# Minibinder variants against a HicB-like antitoxin

A phenylalanine stands out from a helix at this binding site, with other aromatic residues nearby and strands and loops alongside. It belongs to the target, a bacterial protein containing the HicB-like antitoxin domain of a toxin-antitoxin system. All structures and binding outcomes here are computed predictions, and none comes from an experiment.

Target sequence: MYFIGNIFLNILRSAMNSIKIVIEHHEDGYIGYPLGFVRGAIVGQGDTYVAALKDTESAIQFFIEHYGKDEFLEHLAGGNSTIDAYIAEAAIS

Starting binder, 65 residues: SYEELKREGYELADRIRRSGFSDPRDLREYAKKFRALLELLEENRGDEELARAILEAVRDIRRYV

Here is the predicted structure of the unmutated complex.
């Protein structure tokens, strides 16, 4: 069963396209942020992938609860938001 | 305290802006400061003036980044 974060993700999906979260694994732990945001505008962290994901979802929920969905969407820069992200390789010679 | 957390938040935000978001350790500390401010907000819900100040500081720091 999904937690409180699932309720807020459903709200986001019903009002617009879903928000994707990027989780970066660094030497000291994990950071998360909404795809398309300036890295740092909304950010979560944790010692594990799951902890960072939950912290990021919590930060998004807090923002929407206290500042509103419209202000949250302003950080997506209007029609310039990133739709998706992919990881690929290129040979370096 | 609130004043310390707010000052540390701005210092981290300024460092992150100047470094171009290149140091993930700073981003982790920044996220921890926001969680600390959120916890302070929850602890002080009954103090409308402090709660409003915390919310405005969180908004301002995020926009500063």
């Amino acid at each position: 069963m999904y937690f409180i974060g699932n309720i807020f993700l459903n709200i986001l999906r019903s009002a617009m396209n879903s928000i994707k979260i990027v989780i970066e694994h660094h030497e000291d732990g994990y950071i998360g942020y909404p795809l398309g945001f300036v890295r740092g505008a909304i950010v979560g962290q944790g010692d594990t992938y799951v902890a960072a994901l939950k912290d990021t979802e919590s930060a998004i929920q807090f923002f929407i609860e206290h500042y509103g969905k419209d202000e949250f969407l302003e950080h997506l820069a209007g029609g310039n938001s990133t739709i998706d992200a992919y990881i690929a390789e290129a040979a370096i010679s | 305290s609130y004043e310390e957390l707010k000052r540390e938040g701005y210092e981290l935000a300024d460092r992150i802006r100047r470094s171009g978001f290149s140091d993930p350790r700073d981003l982790r500390e920044y996220a921890k400061k926001f969680r600390a401010l959120l916890e302070l907000l929850e602890e002080n819900r009954g103090d409308e003036e402090l709660a409003r100040a915390i919310l405005e500081a969180v908004r301002d720091i995020r926009r500063y980044v």

Each step makes one or more mutations in the incumbent, the best binder so far. Residues belong to the binder unless identified as the target's.

1. What does L38R do on helix 2, where the leucine rests against target F62? Predicted affinity rises sharply, and this variant becomes the incumbent. The arginine still touches target F62, reaches target A59 and forms a salt bridge with target D55, while R62 gains a hydrogen bond to target H75. Arginine probably fits because its long stem covers nonpolar surface while its charged tip meets the acid.

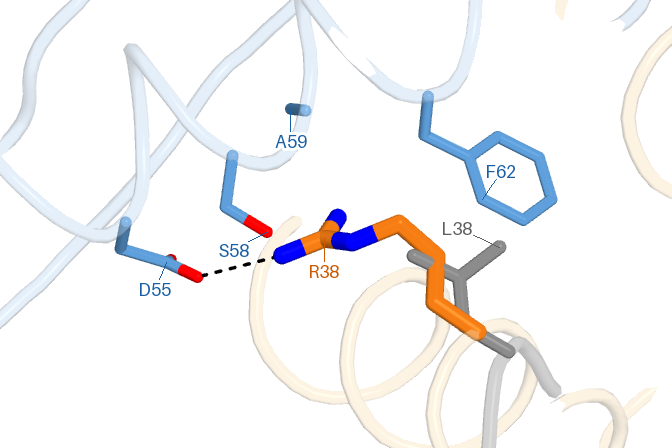
L38R beside target D55, S58, A59 and F62, with the old side chain gray, the new one orange and target residues blue. Here and below, any dashes link polar atoms that lie close in one sampled model; the text counts only contacts that most of the models share.

2. F21 lies along target V38, R39 and G40, while R28 touches target G29 and I31, hydrogen-bonds to target D28 and Q45, and pairs with target D47. How does F21V/R28G fare? It comes out about level in the prediction, so the incumbent stays. V21 has no lasting contact and G28 only grazes the target. New hydrogen bonds from R35 to target Q45 may compensate, or the two mutations may offset each other.

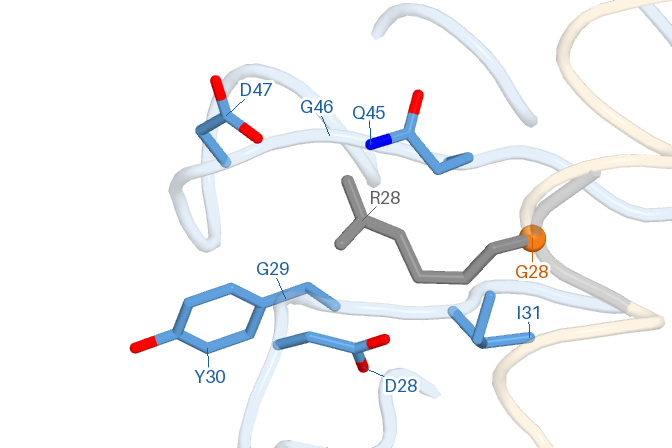
R28G with target D28, G29, I31, Q45 and D47.

3. L41, on helix 2, also leans on target F62. What follows from L41Y? The variant is predicted to bind better and takes over as incumbent. The tyrosine touches both F62 and H66 of the target, suggesting that a ring spans these neighbors better than leucine can.

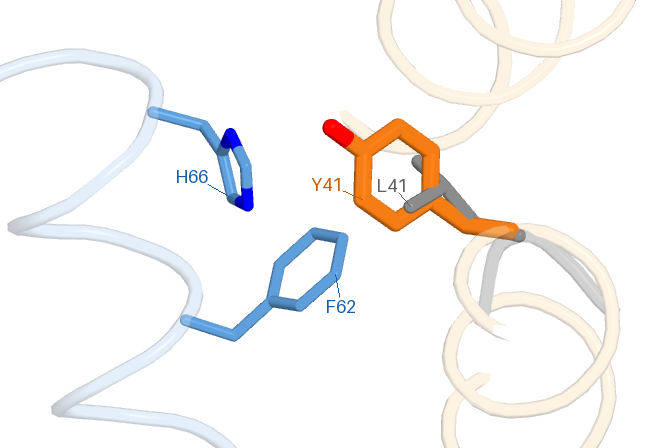
L41Y with target F62 and H66.

4. How does R38I compare, given that the arginine pairs with target D55 and touches target A59 and F62? It comes out behind in the prediction. Isoleucine retains only target F62, so the lost salt bridge and shorter reach are the likely costs.

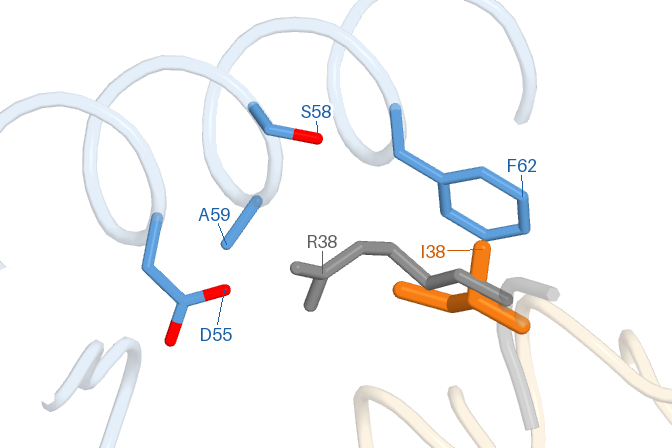
R38I with target D55, S58, A59 and F62.

5. The terminal V65 sits against target G40. Does V65H make a difference? Predicted affinity hardly moves, and valine stays. Histidine meets the same glycine, and a new salt bridge between R28 and target D28 brings no evident benefit.

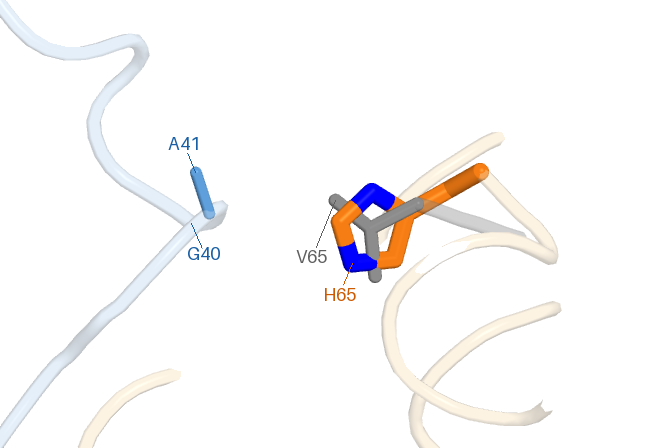
V65H with target G40 and A41.

6. What happens when R38F puts a ring where arginine meets target D55, A59 and F62? Predicted affinity falls. The phenylalanine lies against target F62, but that aromatic contact apparently cannot replace the charge pairing.

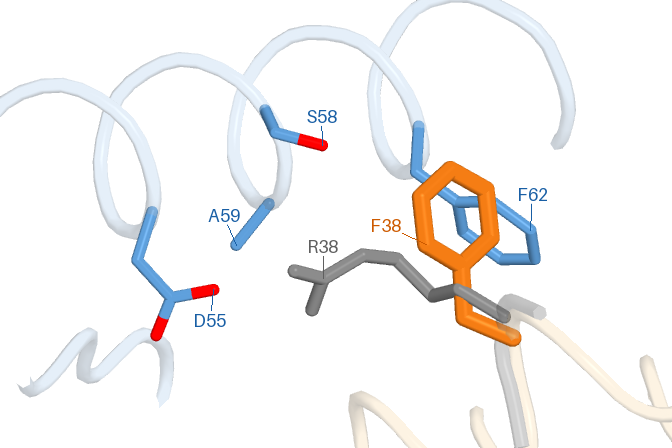
R38F with target D55, S58, A59 and F62.

7. With Y41 now present, what comes of R38L, which swaps the arginine touching target D55, A59 and F62 for the starting leucine? This variant is predicted to bind worse. Leucine reaches only target F62, and F21 no longer nestles against target R39. The missing salt bridge is again the probable cause.

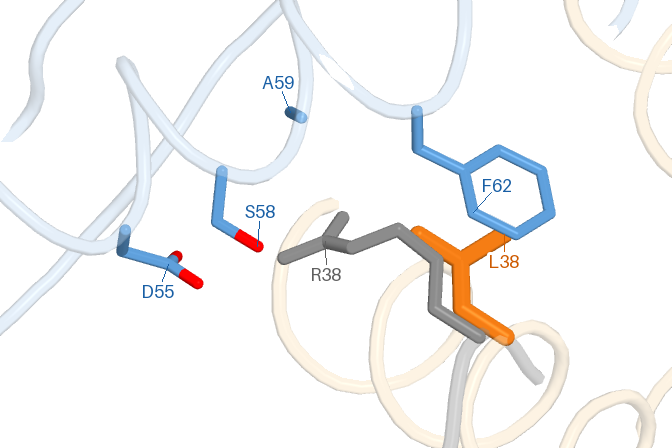
R38L with target D55, S58, A59 and F62.

8. On helix 2, L27 touches target I31 and R39, and A31 sits against target V43, G44 and Q45. What is the effect of L27N/A31Y? It comes out far behind in the prediction, with no reliable placement on the target. Tyrosine may be too bulky and asparagine too polar for these spots, but this step cannot separate their effects.

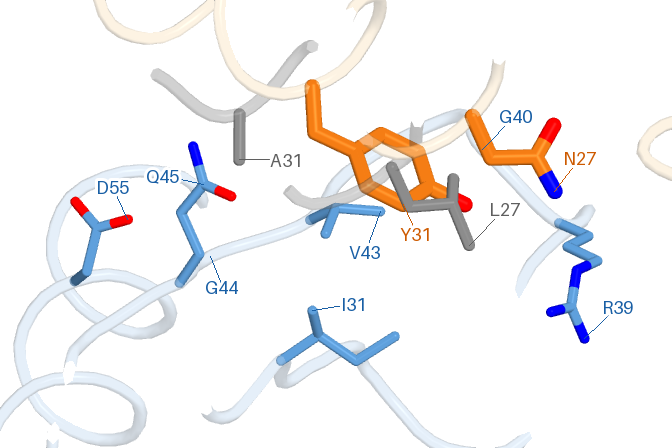
L27N/A31Y with target I31, R39, V43, G44 and Q45.

9. Where does R38V land, with valine replacing the arginine that contacts target D55, A59 and F62? Predicted affinity drops, and R38 stays. Valine keeps only target F62 and, like isoleucine, presumably lacks both the length and the charge to engage the aspartate.

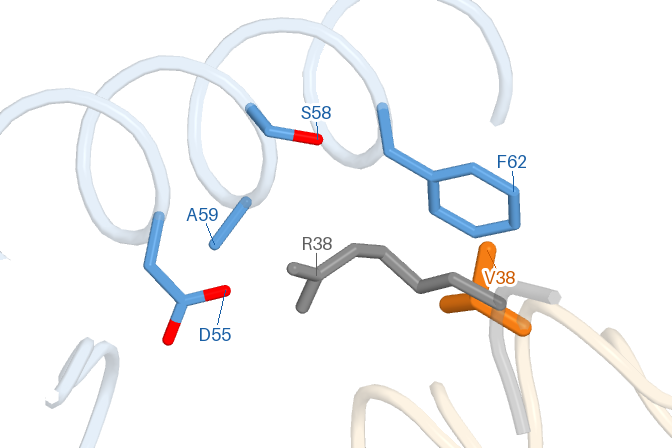
R38V with target D55, S58, A59 and F62.

10. P24, early in helix 2, rests on target H26. What does P24V do? The variant is predicted to bind about as well, and proline is retained. Valine keeps that contact, while shifts elsewhere may cancel out: R28 hydrogen-bonds to the backbone of target G46 and R38 reaches target S58, but F21 and L27 lose their packing against target R39 and I31, respectively.

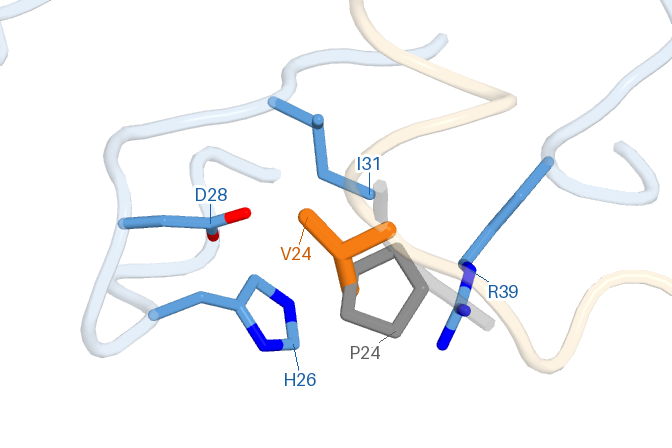
P24V with target H26, D28, I31 and R39.

11. Y41 lies across target F62 and H66. What happens when Y41F removes its hydroxyl? Predicted affinity holds steady, so tyrosine stays. Phenylalanine touches the same residues, which suggests that the ring accounts for the advantage over leucine.

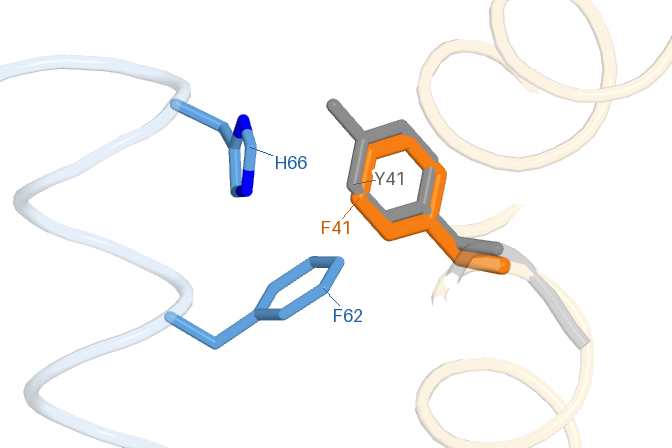
Y41F with target F62 and H66.

12. On helix 3, R63 forms a salt bridge with target E71. How does R63N compare? The prediction is roughly a tie, leaving the incumbent in place. Asparagine gives up the bridge and merely brushes target H75. This charge pair seems to add little, perhaps because R59 also pairs with target E71.

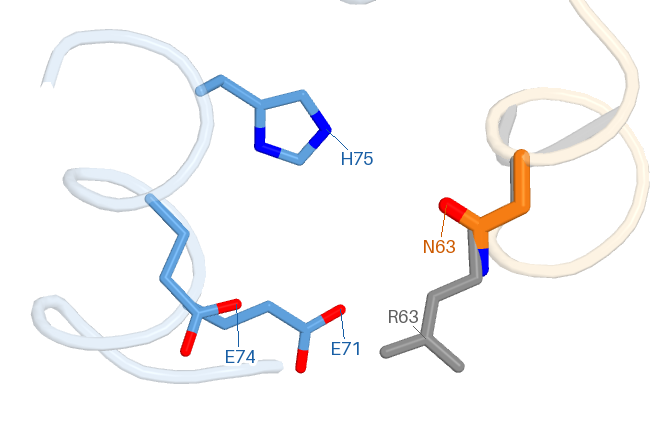
R63N with target E71, E74 and H75.

13. R38 meets target D55, A59 and F62, and R63 pairs with target E71. What results from R38S/R63P? The variant is predicted to bind worse. S38 keeps only target F62 and P63 touches target G40, while L27 gains target V43 and F34 gains target A59 and F62. Earlier steps point to the loss of R38, though proline could also disturb helix 3.

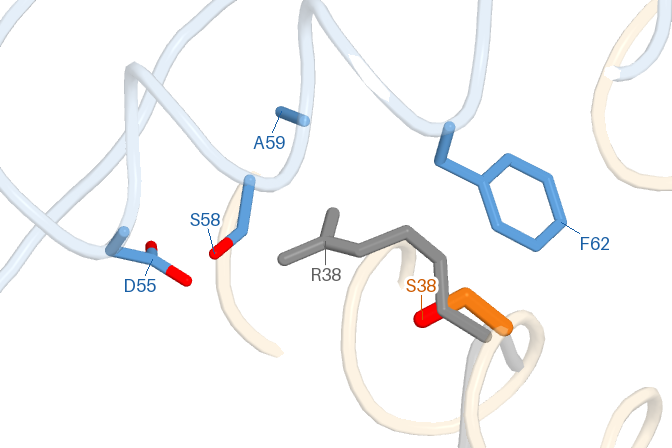
R38S with target D55, S58, A59 and F62.

14. What does A31L do where alanine faces target V43, G44 and Q45? Predicted affinity falls steeply, and no dependable bound arrangement emerges. The helix probably lies too close to the target's strand to admit a large side chain, which would also account for the result in step 8.

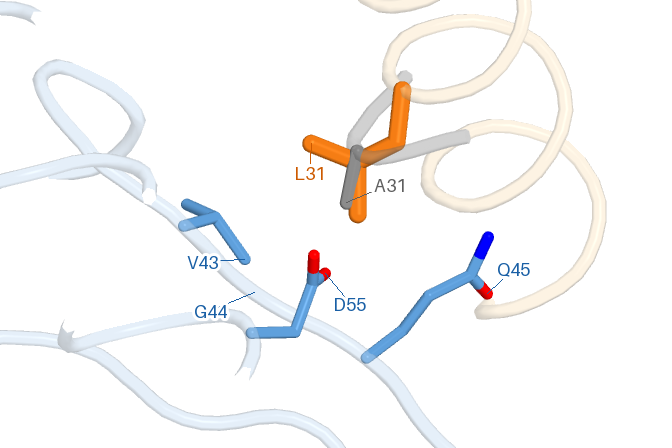
A31L with target V43, G44, Q45 and D55.

15. In the incumbent, R25 only skims target D28. Does R25Y change anything? Predicted binding is much the same, and arginine remains. Tyrosine makes equally faint contact, as might be expected at the rim of an interface.

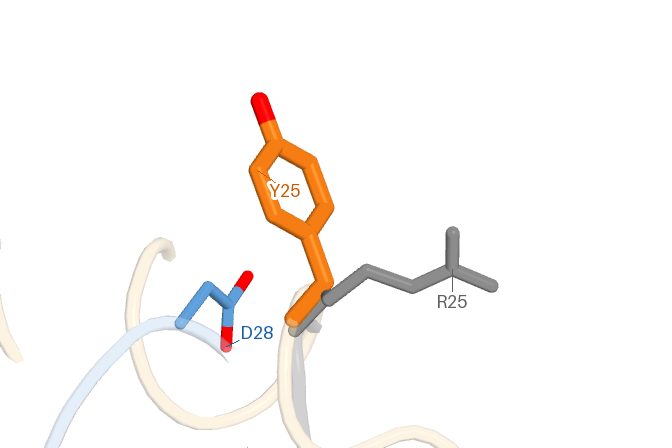
R25Y with target D28.

16. With R63 paired to target E71 and V65 against target G40, how does R63K/V65Q fare? It draws level in the prediction and is not carried forward. Lysine finds no stable partner, while glutamine hydrogen-bonds to the backbone of target G40. This end of the binder appears tolerant of substitution.

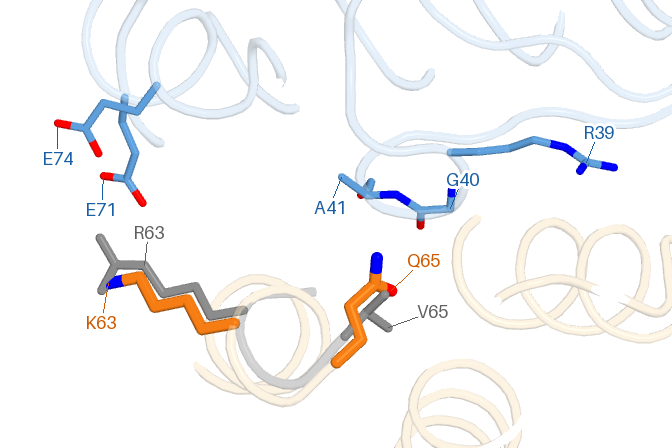
R63K/V65Q with target R39, G40, A41, E71 and E74.

17. The loop residue F21 lies along target V38, R39 and G40, and its backbone hydrogen-bonds to that arginine. What follows from F21G? Predicted affinity rises, making this variant the incumbent. Glycine keeps only the backbone hydrogen bond, so the contacts do not explain the gain. Its conformational freedom may let the loop sit with less strain.

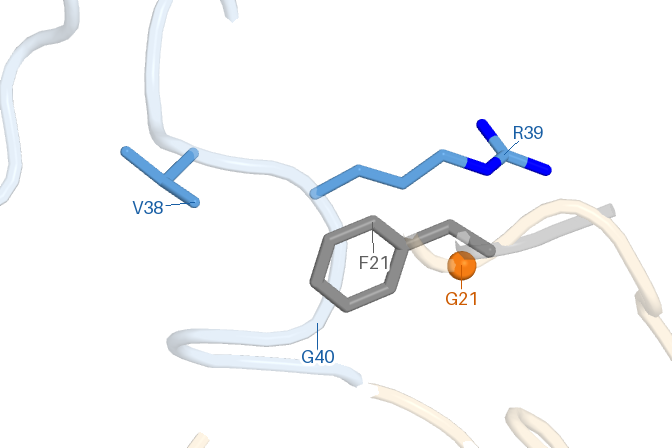
F21G with target V38, R39 and G40.

18. F34 has no persistent target contact, while R62 touches target I42, F63 and H75 and hydrogen-bonds to that histidine and the backbone of target A41. What does F34M/R62I do? It comes out ahead in the prediction, and both mutations are kept. M34 also stays off the target, and I62 settles against target A41, I42 and F63. Among other shifts, Y30 trades contact with target V43 for a hydrogen bond to the backbone of target A41, and L27 leaves target R39. Isoleucine may suit this nonpolar patch, or methionine may adjust the binder's own packing, but neither is tested alone.

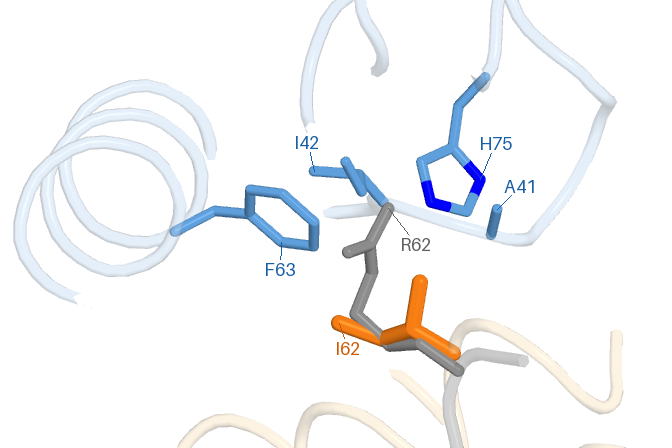
R62I with target A41, I42, F63 and H75.

19. Y30 now hydrogen-bonds to the backbone of target A41. What is the effect of Y30F? Predicted affinity is essentially unchanged, and tyrosine stays. Phenylalanine loses the bond and only lightly meets target G40, A41 and V43, so that bond seems dispensable.

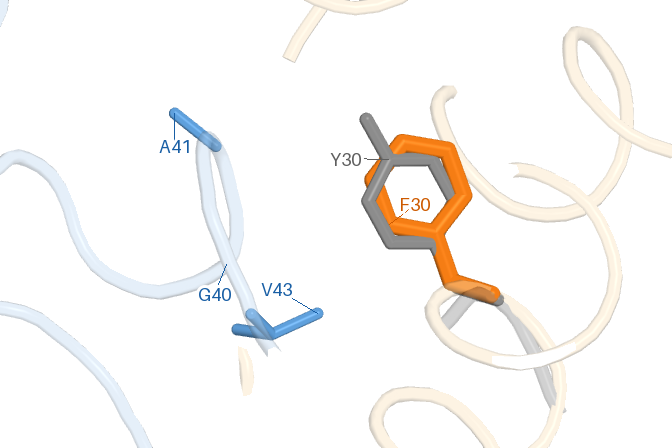
Y30F with target G40, A41 and V43.

The best design of the series carries F21G/F34M/L38R/L41Y/R62I. It is predicted to bind far better than the start, and its interface is modelled with confidence.

Final sequence: SYEELKREGYELADRIRRSGGSDPRDLREYAKKMRALRELYEENRGDEELARAILEAVRDIIRYV

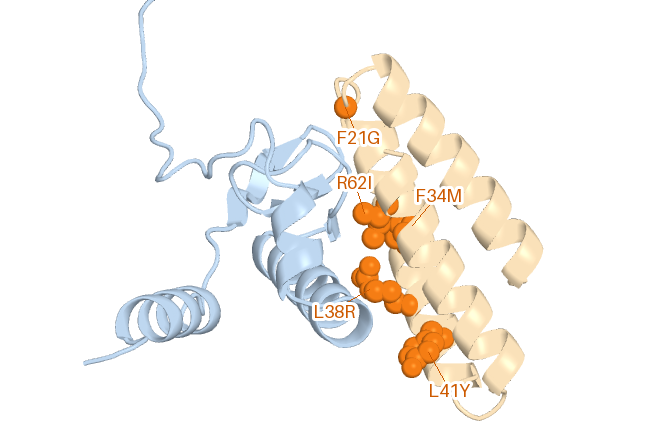
The final complex, with the target pale blue, the binder pale orange and the side chains that differ from the start as orange spheres.

Against this target, the predictions favor a binder whose helix 2 offers arginine at position 38, to reach target D55 while covering target A59 and F62, and an aromatic ring at 41, to span target F62 and H66. They also favor a small residue, here alanine, at 31 against target V43, G44 and Q45, and glycine over phenylalanine in the loop at 21. On helix 3, isoleucine at 62 meets target A41, I42 and F63, though it is supported only together with M34. L55, V58 and R59 cover the target's aromatic patch around Y67 but are never varied.

Positions 24, 25, 30, 63 and 65 accept the single mutations tried with little predicted effect, and even the well-connected R28 can be replaced when F21V accompanies the change. What the predictions argue against is bulk at position 31 and an uncharged side chain at position 38.